# Mutating a minibinder against an orchid B3 domain-containing protein

The target was a B3 domain-containing protein from Orchidaceae.

Target sequence: MPEWVAKLTVDKGATLVWKVMEKEIYASDVSDQQNRFLIKKQIAEDRIRPAMTGDEIAAANLMSSGDFTTSKRRRLSGGEGEIGERKEGREHGGLPMMVYTRYGWGCLLYLTRWDASKASVLKGGNYREFHRRSFLAAGDVVEMWAFRDGHGKLCFIIGNKIDLEISL

Starting binder sequence: MTLEELLEGMSPEAQEATREAFAEAVRATGKTTLSKDTVFLFLLERLAGAPEELADRIQREYWDAVREAARR

All structures and binding effects described here were predicted by computation, and none was measured.

Trial 1. The mutation Leu3 to Phe altered a residue in binder helix 1 that lay against target Ile166 and shared a backbone hydrogen bond with target Ser167. Predicted binding was essentially unchanged, and the starting design remained the current lead. Phe3 made the same contacts, suggesting that the ring offered little beyond what leucine supplied.

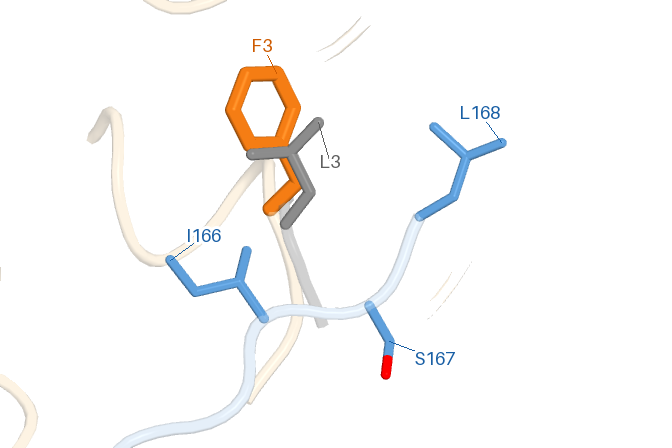
Binder Leu3 to Phe is shown beside target Ile166, Ser167 and Leu168, with the old side chain gray, the new one orange and target residues blue. Only one of the repeated predictions is pictured each time, with dashes for its possible hydrogen bonds; only those that persist from model to model count as bonds in the text.

Trial 2. Two mutations were combined in the binder's strand: Thr33 to Ala and Leu34 to Val. Thr33 had touched target Glu165 and hydrogen-bonded to Ser167, while the Leu34 backbone paired with target Ile166. The combination was predicted to be neutral and was not kept. Ala33 only grazed the target, and Val34 preserved the pairing. Binder Thr32 lost its backbone bond to target Leu168, while binder Thr2 gained contact there, perhaps compensating.

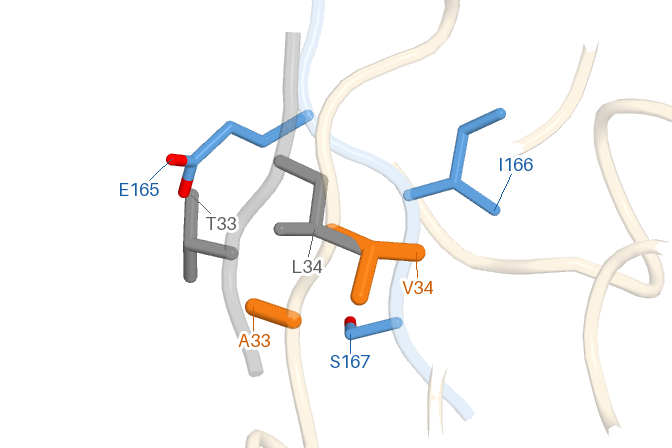
Binder Thr33 to Ala and Leu34 to Val are shown with target Glu165, Ile166 and Ser167.

Trial 3. Lys36 to Glu reversed a charge in binder helix 3. The lysine had sat near the positive target Arg102, packing against and hydrogen-bonding to both Ile162 and Leu164. The variant scored about level with the current lead, which stayed in place. Glu36 formed a salt bridge with Arg102 but let go of Ile162, so gain and loss may have cancelled.

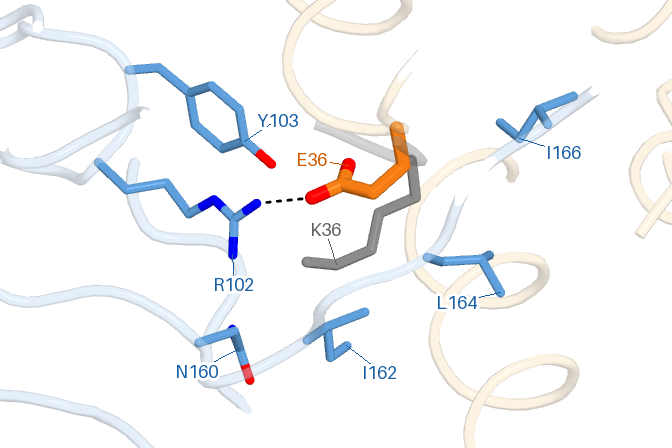
Binder Lys36 to Glu is shown with target Arg102, Tyr103, Ile162 and Leu164.

Trial 4. In binder helix 4, Val66 to Ile enlarged a side chain resting on target Ile162 and Leu164. No clear change in binding was predicted, and valine was retained. Ile66 touched the same residues amid small shifts in neighboring contacts, so the extra carbon apparently added little.

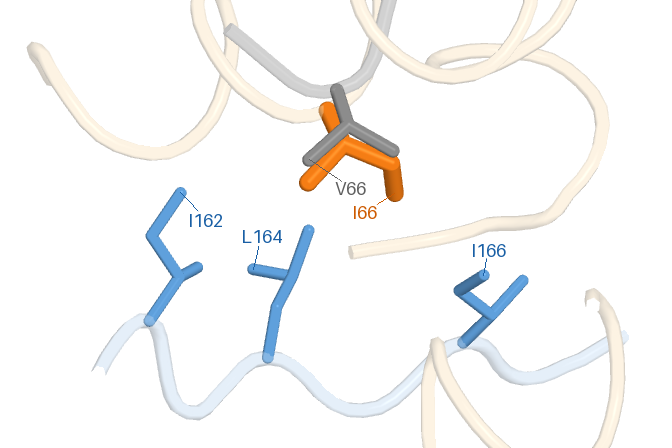
Binder Val66 to Ile is shown with target Ile162, Leu164 and Ile166.

Trial 5. Phe40 to Lys replaced a ring in binder helix 3 that lay against target Tyr103 and Phe135. The variant underperformed the current lead in silico. Lys40 still reached both residues, but a flexible, charged chain was probably a poorer partner for their aromatic rings.

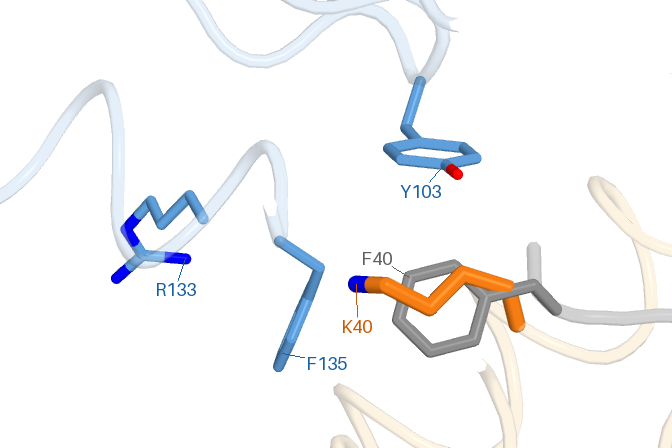
Binder Phe40 to Lys is shown with target Tyr103, Arg133 and Phe135.

Trial 6. Gln59 to Lys and Arg60 to Asp were made together in binder helix 4. Gln59 had touched target Phe135, whereas Arg60 had no persistent contact with the target. Predicted binding was improved, and this variant became the current lead. Lys59 still touched Phe135 and Asp60 stayed off the interface. The contacts did not explain the gain, and neither mutation could be credited alone.

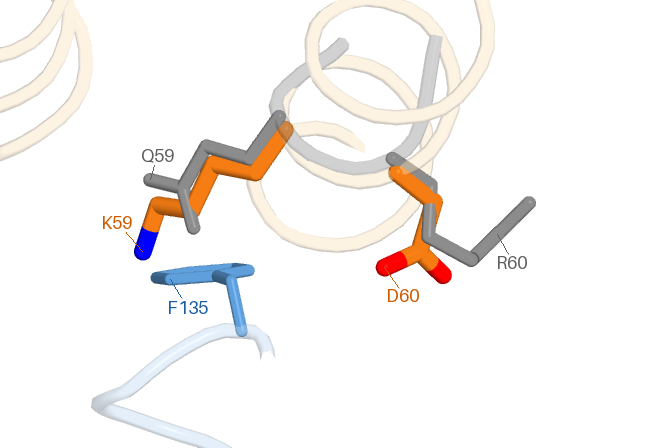
Binder Gln59 to Lys and Arg60 to Asp are shown with target Phe135.

Trial 7. Arg67 to Lys exchanged one positive residue for another in binder helix 4. The arginine had hydrogen-bonded to the backbone of target Phe135, touched Ala137 and formed a salt bridge with Asp140. The mutation was predicted to be deleterious and was dropped. Lys67 kept both polar interactions but packed against Asp140 and Ile162 instead of Ala137, and binder Asp37 lost its hydrogen bond to target Tyr103. Arginine's broad, flat guanidinium group may therefore have mattered beyond its charge.

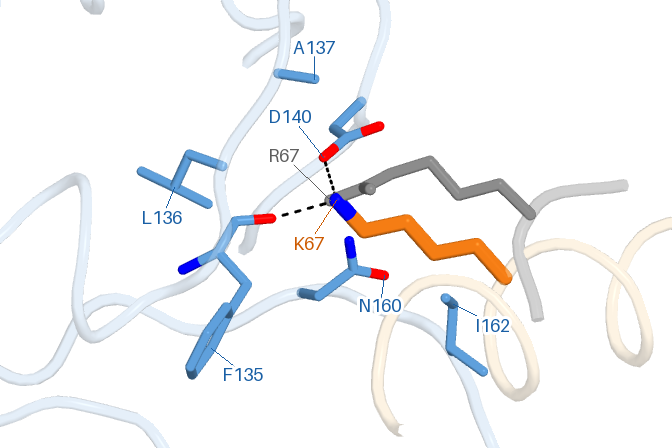
Binder Arg67 to Lys is shown with target Phe135, Ala137, Asp140 and Ile162.

Trial 8. Arg67 to Leu put a hydrophobic residue in place of the same binder arginine, the partner of target Phe135, Ala137 and Asp140. This variant scored far below the current lead. Leu67 lay against target Phe135 and Ile162 but could form neither the salt bridge nor the hydrogen bond, and binder Asp37 lost its hold on target Tyr103. The comparison with lysine suggested that the polar interactions were important and that nonpolar packing could not replace them.

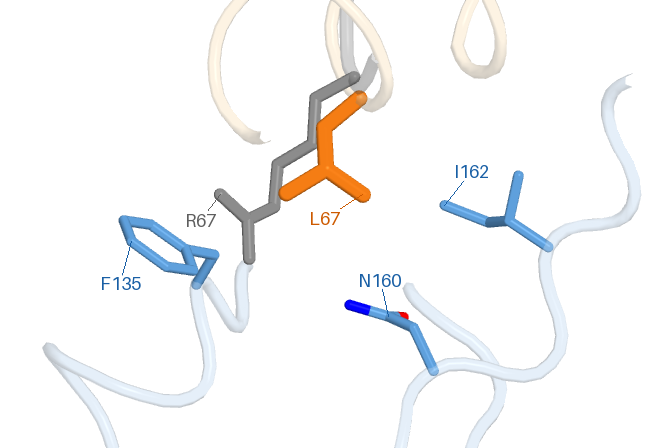
Binder Arg67 to Leu is shown with target Phe135, Asn160 and Ile162, the old binder overlaid on the new pose.

Trial 9. Phe40 to Tyr added a hydroxyl to the binder ring that contacted target Tyr103 and Phe135. Predicted binding was reduced, so phenylalanine stayed. Tyr40 kept both partners, although binder Val66 lost contact with target Ile162. As with lysine, placing a polar group here may have carried a cost in shedding water.

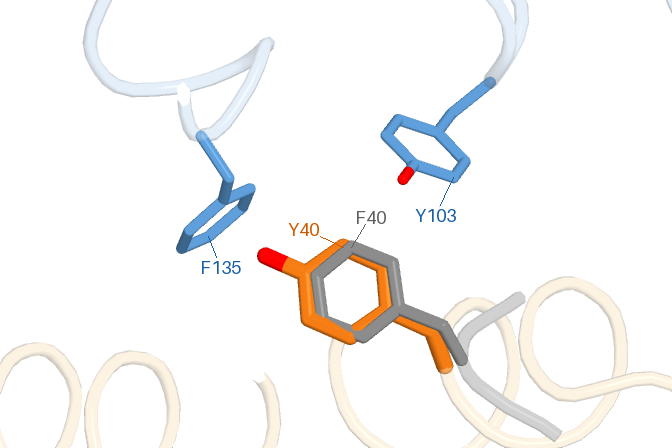
Binder Phe40 to Tyr is shown with target Tyr103 and Phe135.

Trial 10. In binder helix 1, Leu6 to Phe enlarged a side chain that touched target Ile166. The mutation was predicted to stabilize the complex and was carried into the current lead. Phe6 reached target Leu164 as well as Ile166, probably covering this hydrophobic surface more fully.

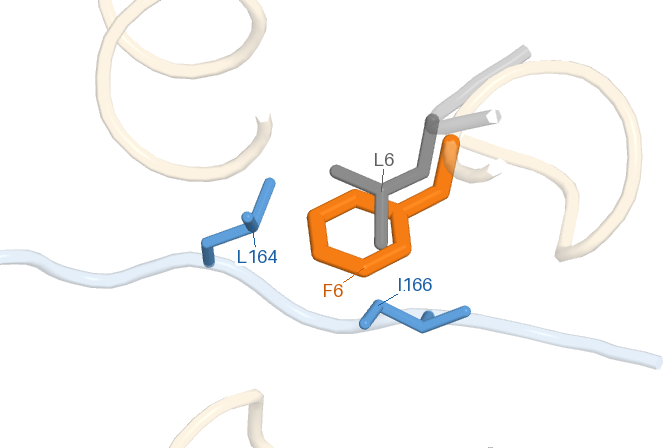
Binder Leu6 to Phe is shown with target Leu164 and Ile166.

Trial 11. Leu34 to Val was made on its own, at the binder strand position whose backbone paired with target Ile166. The variant scored below the current lead. The pairing survived, while binder Lys36 lost a hydrogen bond to target Asn160, but the contacts gave no clear cause. Trial 2 had included Thr33 to Ala and used an earlier lead, either of which might account for its different outcome.

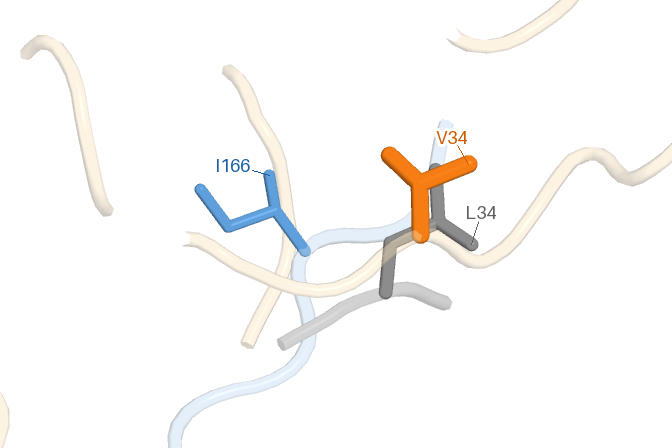
Binder Leu34 to Val is shown with target Ile166.

Trial 12. Phe6 to Ala removed the binder ring that spanned target Leu164 and Ile166. Predicted binding was greatly reduced, and Phe6 was retained. Ala6 made no lasting contact with the target, although binder Met1 and Tyr62 now touched Ile166. The order of alanine, leucine and phenylalanine suggested that hydrophobic bulk was valuable here.

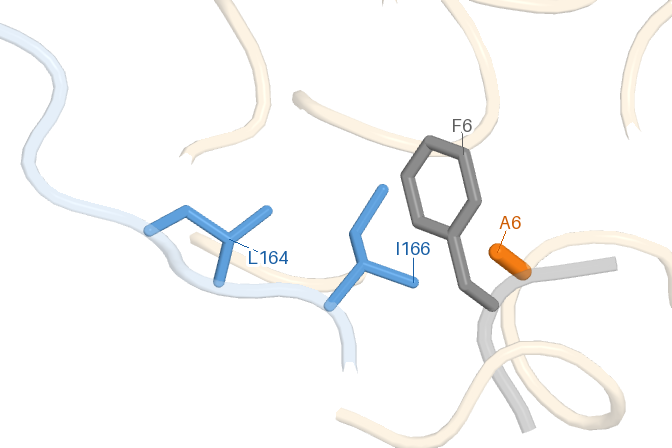
Binder Phe6 to Ala is shown with target Leu164 and Ile166.

Trial 13. Thr18 to Ile in binder helix 2 was combined with Leu34 to Lys in the strand. Thr18 had no regular target partner, and Leu34 bonded to target Ile166 through its backbone. Together the mutations were predicted to destabilize the complex, and both were discarded. Ile18 stayed away from the target and Lys34 kept the backbone bond, leaving the loss unexplained by contacts. Either mutation might have disturbed the binder's own packing.

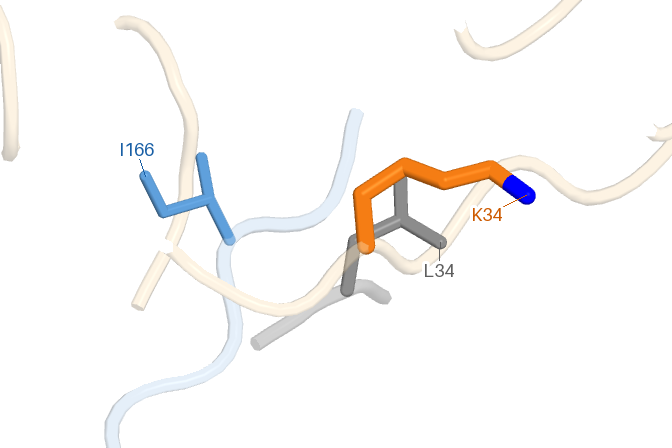
Binder Leu34 to Lys is shown with target Ile166.

Trial 14. Lys36 to Gln removed the binder's positive charge near target Arg102. In the current lead, the lysine hydrogen-bonded to target Asn160, Ile162 and Leu164 and packed against the latter two. The variant underperformed in silico and was set aside. Gln36 held on to Leu164 and gained a hydrogen bond to target Tyr103, but lost Asn160 and Ile162. It gave up Ile162 as glutamate had, but without a compensating salt bridge, which may explain the difference.

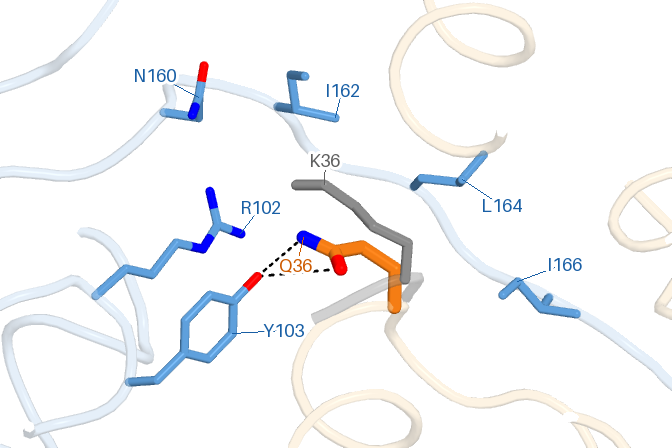
Binder Lys36 to Gln is shown with target Arg102, Tyr103, Asn160, Ile162 and Leu164.

Trial 15. Lys36 to Met gave the binder a long nonpolar side chain where lysine had contacted target Asn160, Ile162 and Leu164. The variant outperformed the current lead in silico and replaced it. Met36 packed along target Ile162, Asp163 and Leu164 and kept the backbone bond to Leu164, although binder Met1, Phe6 and Ala69 lost contact with that residue. Methionine probably preserved lysine's packing without the repulsion from target Arg102, outweighing the lost hydrogen bonds.

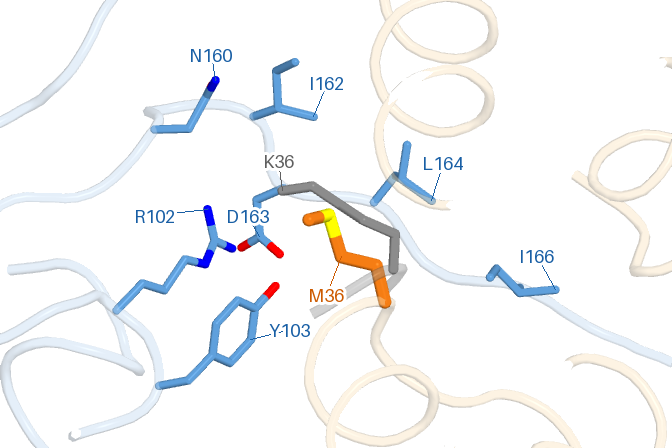
Binder Lys36 to Met is shown with target Arg102, Asn160, Ile162, Asp163 and Leu164.

Trial 16. Phe40 to Ala cut back the binder side chain lying against target Tyr103 and Phe135. The mutation was predicted to be strongly deleterious and was not kept. Ala40 touched only Tyr103, and binder Asp37 lost its hydrogen bond to that residue. Binder Leu44 came into contact with Phe135 but apparently could not stand in for the missing ring.

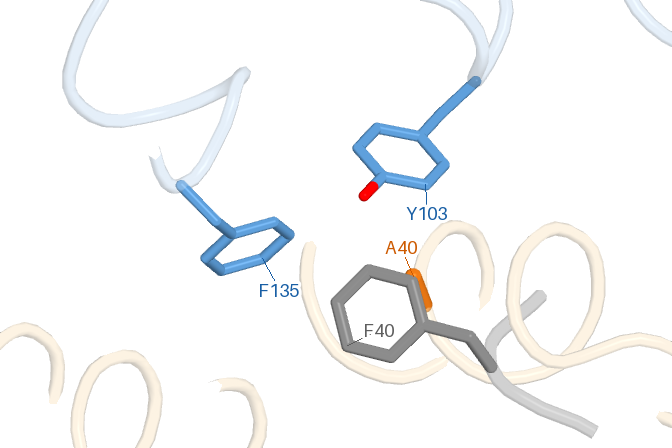
Binder Phe40 to Ala is shown with target Tyr103 and Phe135.

The best design overall came from trial 15 and carried Leu6 to Phe, Lys36 to Met, Gln59 to Lys and Arg60 to Asp. It scored far above the starting design, and its interface was predicted with confidence.

Final binder sequence: MTLEEFLEGMSPEAQEATREAFAEAVRATGKTTLSMDTVFLFLLERLAGAPEELADRIKDEYWDAVREAARR

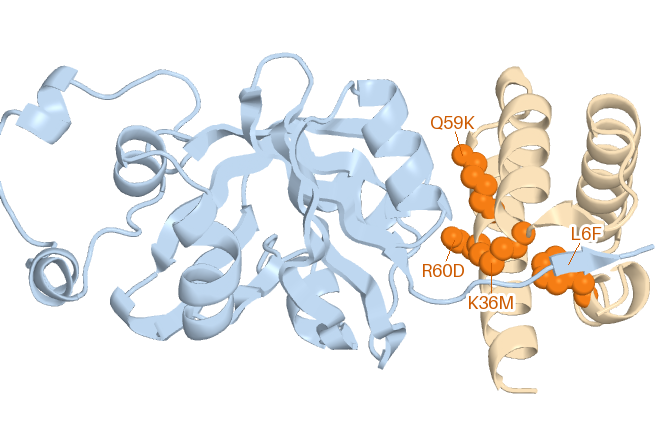
The final complex is shown with the target pale blue, the binder pale orange and the side chains that differ from the start as orange spheres.

The predictions favored a binder that paired its backbone with the target's terminal segment, Leu164 to Leu168, and covered the nearby hydrophobic side chains. Binder position 6 did best with a large hydrophobic ring against target Ile166, and position 36 with methionine along target Ile162 to Leu164. Extra bulk at binder positions 3 and 66 brought no predicted benefit.

Elsewhere, the predictions favored a nonpolar ring at binder position 40 against target Tyr103 and Phe135, and arginine at binder position 67 to engage target Asp140 and the Phe135 backbone. Binder Lys59 and Asp60 were favored as a pair, and position 34 was best left as leucine. The binder changes most disfavored were alanine at 6 or 40 and leucine at 67. Lysine or tyrosine at 40, lysine at 67 and glutamine at 36 also reduced predicted binding.